# Fitting a nanobody to a PD(D/E)XK endonuclease domain-containing protein

The site on this PD(D/E)XK endonuclease domain-containing protein mixes nonpolar and aromatic side chains with glutamates, lysine and arginine. A binder has to cover the greasy surface while compensating any charge it takes away from water. All structures and outcomes here are computed rather than measured, with each effect inferred by comparing predicted interfaces.

Target sequence: MGENSQNTNLASEYYVLSMLYRIGADAYLTLGNKKSVDIVVVKGGETLTIDVKGLKGTTNFPIDNVNKQDEKHYLIFVSFLNNIADPGCLPEVYIVPSQALALEHEEIGNQSLMYQNPKGNRRVVQLSRLRKTYKRYKDKWEYFVESPIVL

Starting nanobody: QVQLVESVGGLVQPGDSLRLSCAASGPNLRIKVMAWFRQVPGKEREFVSHIVGEHVEFYADSVEGRFTISRDSAKRTVYLQMNTLAPEDTAAYYCAAVLDIPSYLTKPEAYGSWGQGTLVTVSS

Structure prediction before any mutation:
Amino acid sequence: MGENSQNTNLASEYYVLSMLYRIGADAYLTLGNKKSVDIVVVKGGETLTIDVKGLKGTTNFPIDNVNKQDEKHYLIFVSFLNNIADPGCLPEVYIVPSQALALEHEEIGNQSLMYQNPKGNRRVVQLSRLRKTYKRYKDKWEYFVESPIVL
Amino acid sequence: QVQLVESVGGLVQPGDSLRLSCAASGPNLRIKVMAWFRQVPGKEREFVSHIVGEHVEFYADSVEGRFTISRDSAKRTVYLQMNTLAPEDTAAYYCAAVLDIPSYLTKPEAYGSWGQGTLVTVSS
């Protein structure tokens, strides 16, 4: 917990929300009232849920509540790359379906993740793994809009 | 009851591209996973790629970066775009589908429906 995690969490959540509004997504903050759901997006008559994971630096993100049966849940990983105080910072962002994390974990096993156990270890995904294994999910904002993104 | 029909494969040269399609037909079924497998004679059927829903793609290491799976849910069709083909990609390619999300989707046993297979030959 060596990071000022509340500020990093809020910065990442508001960054994600801002990006969603800029692309025309119908997005809403949950105000912390629903565990592991920070943002809700209404798209095409269905409701998508987002858990935002913020990281000040470049190490790893905690993960929880991944479920291969949940087609509508996403984890959005936001690293500020140790530049959170720089107004010009472009965070590194991965938009990963909960199913992808759950299925890959099941298929490959846990060799690159720490598991929660009785002694307090918890599951994480490293930024290096996002850059390699989850590269296809970098900046996948189009998951949250019905039309092609025109940027 | 679900019938899967692959497109015709082909004979291509190394470096070429080929796109396979597979159309599912049958009663109003919700297919949650579609996949591609391939088989070289004398070997076991090998996982190539699967897609869960429309967005959750997974690839075998040997094809990642060269092959792309995609799906048109309205048409119940899965595609496999194969780029930068090499002789080691020569195989019979099979489309597969399953109506739920069972464990171990890289294993053939996870799938309840299969296409007849289509031959792709990459000449040396």

Numbering runs sequentially along each chain and follows no antibody scheme. Every substitution is in the nanobody, and each variant is compared with the parent sequence, the best design up to that point.

## Variant 1: H55D

H55D replaces a CDR2 histidine that rests against target Y143. The variant is a far poorer predicted binder, with no reliable placement on the target. A small carboxylate is probably a bad exchange for a ring beside this tyrosine.

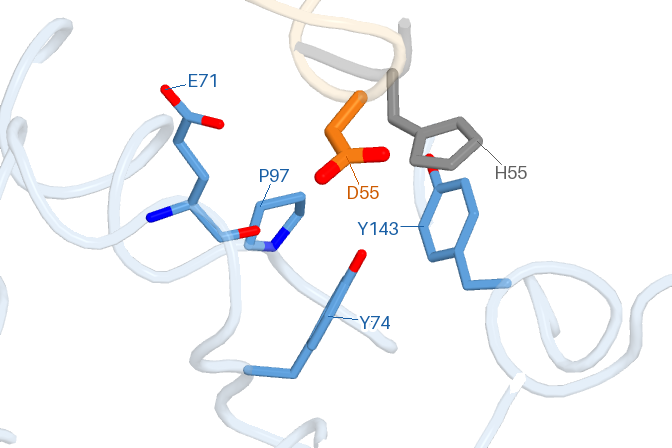
H55D overlaid on the parent pose, with the old side chain gray, the new one orange and target E71, Y74, P97 and Y143 blue. The close-ups each come from a single predicted structure, whose polar contacts are dashed; the text follows the consensus of the predictions, so the two can differ.

## Variant 2: V56Q

V56Q changes the neighbouring valine, which nestles among target P97, Q99 and A100. It comes out far behind in the prediction and finds no convincing pose. Glutamine may be too long and polar for this spot.

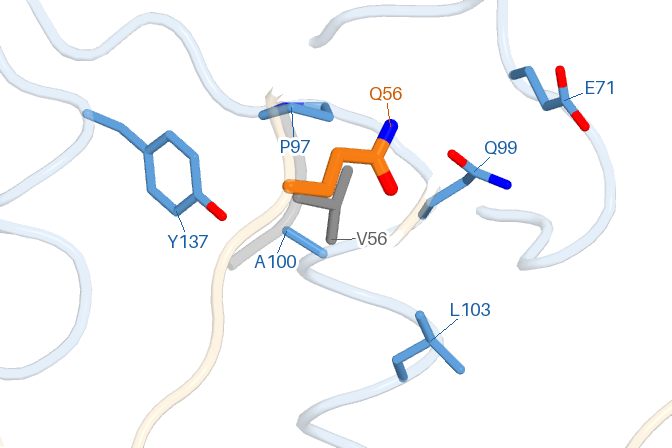
V56Q on the parent pose, with target P97, Q99, A100 and L103.

## Variant 3: F58A, Y59G, I101V, P102S

In CDR2, F58A removes a ring lying across target E104, E107 and I108, and Y59G one grazing target R136. In CDR3, I101V shortens a residue holding target K68 and Q69, while P102S replaces a peripheral proline. Together they are predicted to destabilize the complex severely. No dependable pose remains, and lost bulk or a looser backbone could be responsible.

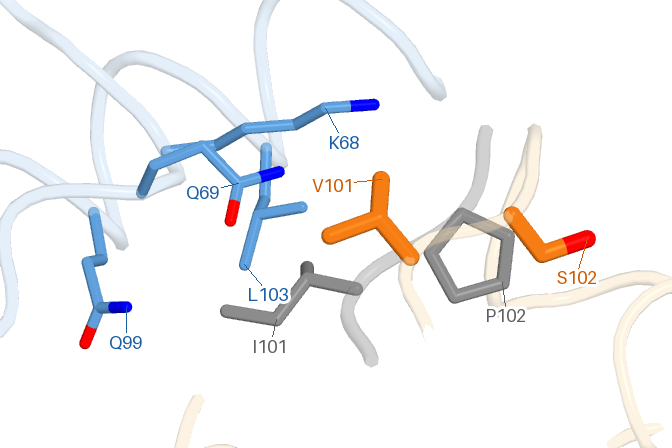
I101V and P102S on the parent pose, with target K68, Q69, Q99 and L103.

## Variant 4: T106E

T106E alters a CDR3 threonine that hydrogen-bonds to target E107 through both backbone and side chain. The result is a much poorer predicted binder. Its geometry is uncertain, but repulsion between the two glutamates seems likely.

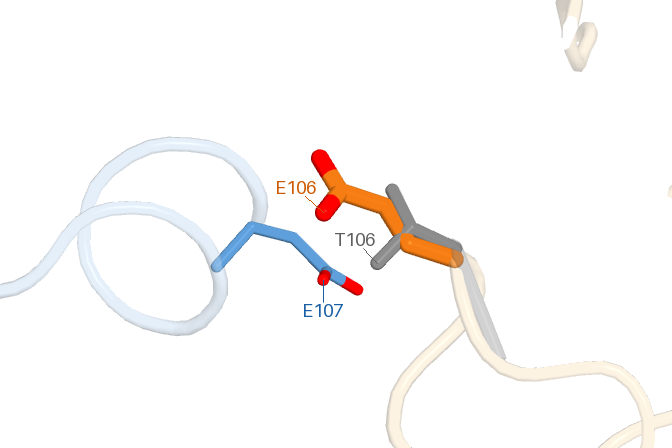
T106E on the parent pose, with target E107.

## Variant 5: H55R, V56F, F58D, T106G

H55R and V56F change the residues covering target Y143 and the patch around target P97, while F58D and T106G change two partners of target E107. The variant comes out behind in the prediction, without a settled binding mode. Crowding or charge repulsion may contribute, but the effects cannot be separated.

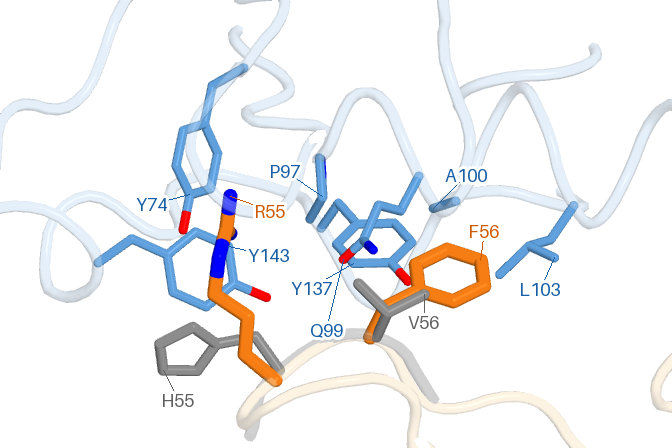
V56F and H55R on the parent pose, with target Y74, P97, A100 and Y143.

## Variant 6: K32N, Y59E, S103R, Y104I

K32N replaces a CDR1 lysine paired with target E71, and S103R a CDR3 serine hydrogen-bonded to target K68 and E106. Y59E and Y104I affect only glancing contacts. The set is predicted to destabilize the complex greatly, leaving its arrangement unresolved. Plausible costs include the missing salt bridge and an arginine near target K68.

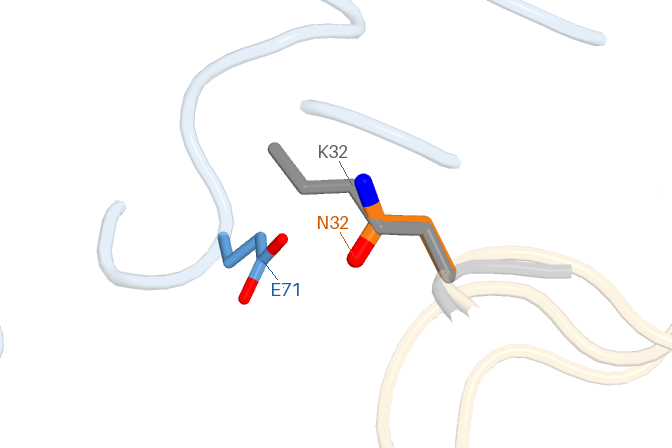
K32N on the parent pose, with target E71.

## Variant 7: V56T, E57N, L105N, T106I

V56T and E57N alter CDR2 contacts with target P97 and R136, respectively, while L105N and T106I alter CDR3 where it meets target L103 and E107. This is a far poorer predicted binder, with no trustworthy pose. Making two nonpolar contact residues polar may be part of the reason.

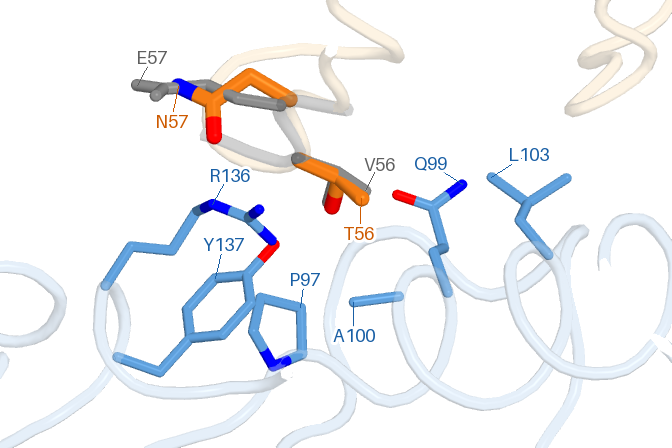
V56T and E57N on the parent pose, with target P97, A100 and R136.

## Variant 8: V52A, H55S, Y59H

Within CDR2, V52A trims a contact with target L103, H55S removes the ring against target Y143, and Y59H changes a residue brushing target R136. The variant comes out far behind in the prediction and cannot be placed reliably. The smaller side chains probably cover too little surface.

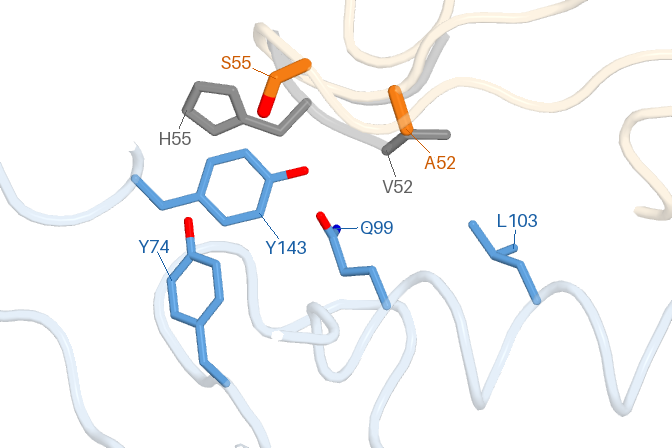
V52A and H55S on the parent pose, with target Y74, Q99, L103 and Y143.

## Variant 9: N28T, F58K, I101V

N28T changes a CDR1 residue with no lasting contact, F58K replaces the ring beside target E104 and E107, and I101V trims the residue against target K68 and Q69. The variant is a better predicted binder and becomes the parent sequence.

Binder K58 forms a salt bridge with target E107, and binder V101 keeps the isoleucine's packing and backbone hydrogen bonds. Meanwhile, binder K32 loses its bridge to target E71, and binder L105 and T106 lose their backbone bonds to target E107. Meeting an acidic patch with lysine is the likeliest benefit, though no variant isolates it.

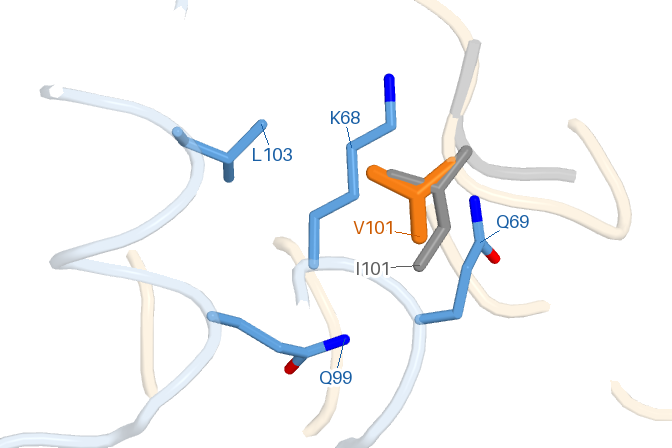
I101V with target K68, Q69, Q99 and L103.

## Variant 10: R30Y, V52P, E57W, V101Y

R30Y in CDR1 and E57W replace residues now salt-bridged to target E71 and R136, respectively. V52P alters the contact with target L103, and V101Y that with target K68 and Q69. The combination is predicted to destabilize the complex sharply. No clear pose emerges, perhaps because two charge pairs go while bulky rings and a rigid proline arrive.

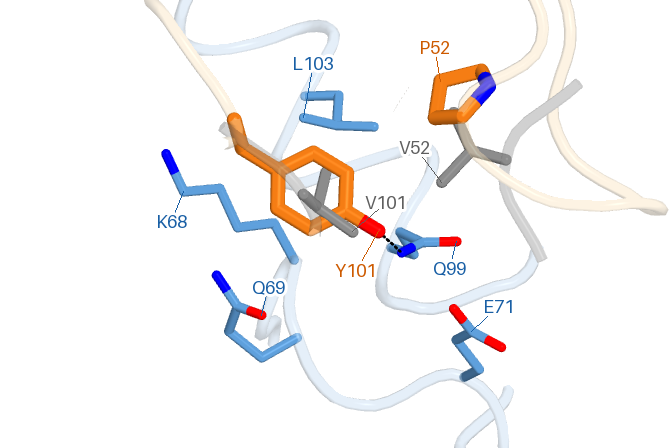
V101Y and V52P with target K68, Q69, E71, Q99 and L103.

## Variant 11: R30Y

R30Y alone removes the arginine paired with target E71. It comes out behind in the prediction. The tyrosine finds no consistent partner, and binder V101 loses its backbone bond to target K68 and its packing against target Q69. In this background, the salt bridge may help seat CDR3.

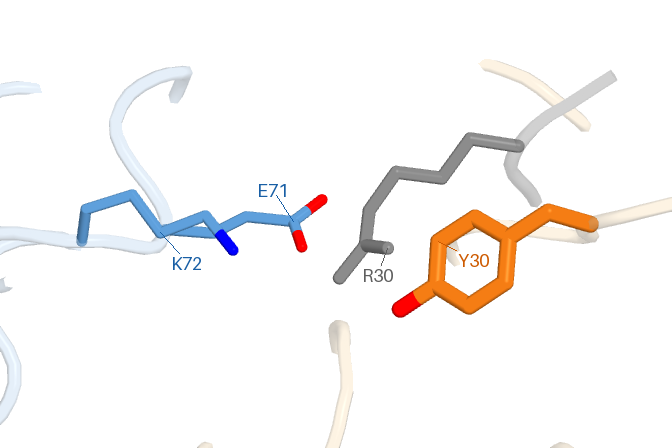
R30Y with target E71 and K72.

## Variant 12: H55E, E57D, K58A, Y59G

H55E replaces the ring now touching target Y74 and Y143. E57D and K58A alter the salt-bridge partners of target R136 and E107, and Y59G removes a marginal contact. This much poorer predicted binder has no well-defined pose. An acid at binder position 55 may hurt as in variant 1, although the other substitutions could contribute.

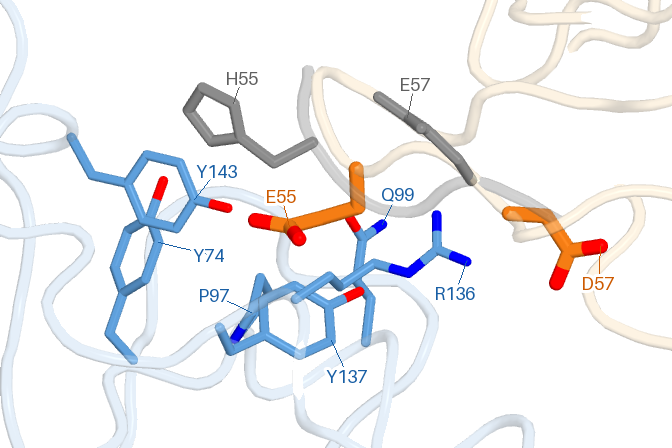
H55E and E57D on the parent pose, with target Y74, R136 and Y143.

## Variant 13: R30Y, Y104N, G112D

R30Y replaces the arginine bridging to target E71, alongside Y104N and G112D at CDR3 positions without persistent target contacts. The variant is a poorer predicted binder. Binder Y30 packs against target E71 and hydrogen-bonds to it, which may not repay the lost charge pair. Neither new CDR3 residue engages the target.

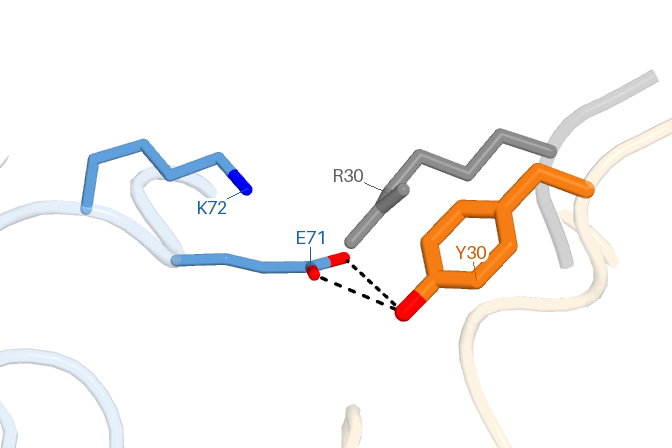
R30Y beside target E71 and K72.

## Variant 14: H55D, K58F, V101I

H55D replaces the ring against target Y74 and Y143, while K58F and V101I restore the starting residues facing target E107 and K68. The variant comes out far behind in the prediction, with an uncertain pose. It is variant 1 plus N28T, so the aspartate is again the main suspect.

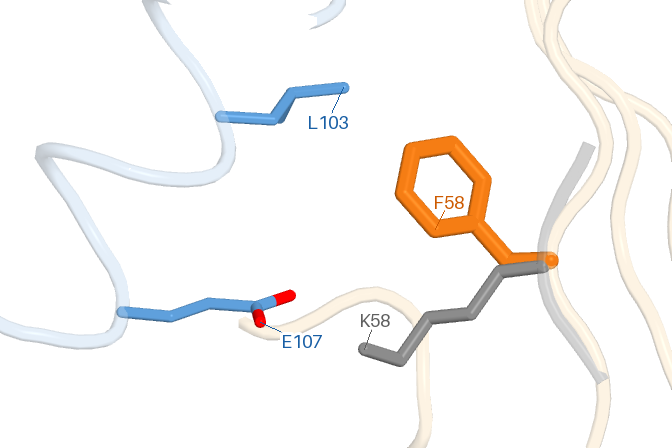
K58F on the parent pose, with target L103 and E107.

## Variant 15: R30Y, V98N, Y104N, G112D

R30Y again replaces the partner of target E71, with V98N, Y104N and G112D at CDR3 positions that make no sustained contact. The variant comes out ahead in the prediction, and all four substitutions enter the parent sequence.

Binder Y30 meets target E71 as in variant 13, binder V52 gains packing against target Q99, and framework E64 loses its bridge to target R136. Only V98N separates this sequence from variant 13, so it makes the difference in this background. The contacts do not explain why, since the asparagine has no steady target partner; it may reshape CDR3.

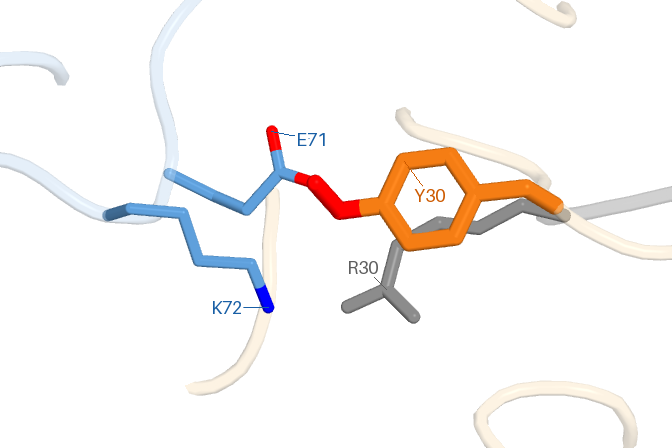
R30Y shown with target E71 and K72.

## Variant 16: H55F

H55F exchanges the histidine against target Y74 and Y143 for phenylalanine. It is predicted to stabilize the complex and is carried forward. The new ring touches both tyrosines, and binder K32 regains its salt bridge to target E71. A larger, less polar ring probably suits this aromatic surface, consistent with the losses in variants carrying aspartate, glutamate, serine or arginine here.

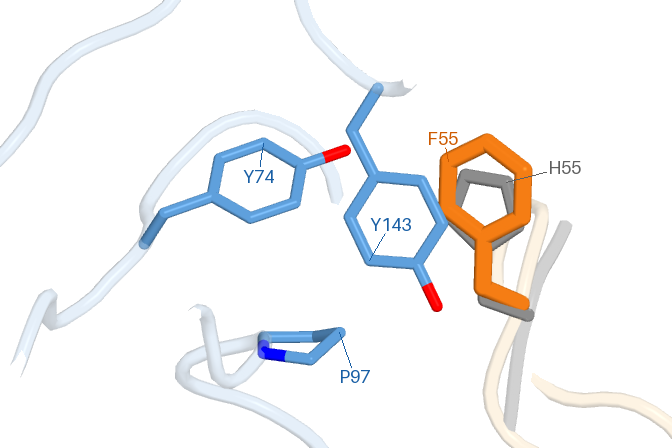
H55F with target Y74, P97 and Y143.

## The resulting design

Variant 16 is the best overall, carrying N28T, R30Y, H55F, F58K, V98N, I101V, Y104N and G112D. It is a far better predicted binder than the starting nanobody, although confidence in its modelled interface is moderate.

Final sequence: QVQLVESVGGLVQPGDSLRLSCAASGPTLYIKVMAWFRQVPGKEREFVSHIVGEFVEKYADSVEGRFTISRDSAKRTVYLQMNTLAPEDTAAYYCAANLDVPSNLTKPEAYDSWGQGTLVTVSS

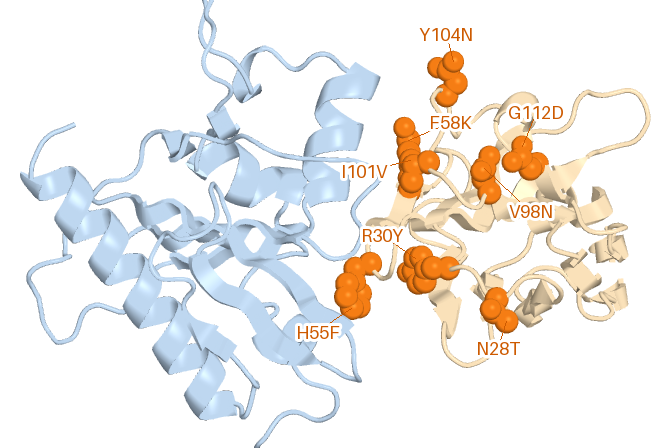
The final complex, with the target pale blue, the binder pale orange and side chains that differ from the start as orange spheres.

## What this target wants from a binder

The predictions favor a nonpolar CDR2 surface: binder F55 against target Y74 and Y143, V56 against target P97 and A100, and V52 against target Q99 and L103. Around it they favor complementary charges, with binder K32, E57 and K58 meeting target E71, R136 and E107, respectively. In CDR3, compact V101 packs and makes backbone hydrogen bonds with target K68 and Q69, while small, polar S103 bonds to that lysine. Binder Y30 lies against target E71, but comes out ahead only in a combination that includes V98N.

The clearest things to avoid, each tested alone, are aspartate at binder position 55, glutamine at 56 and glutamate at 106. Variants that shrink several CDR2 side chains together also fare badly in the predictions, although the blame there cannot be assigned to one position.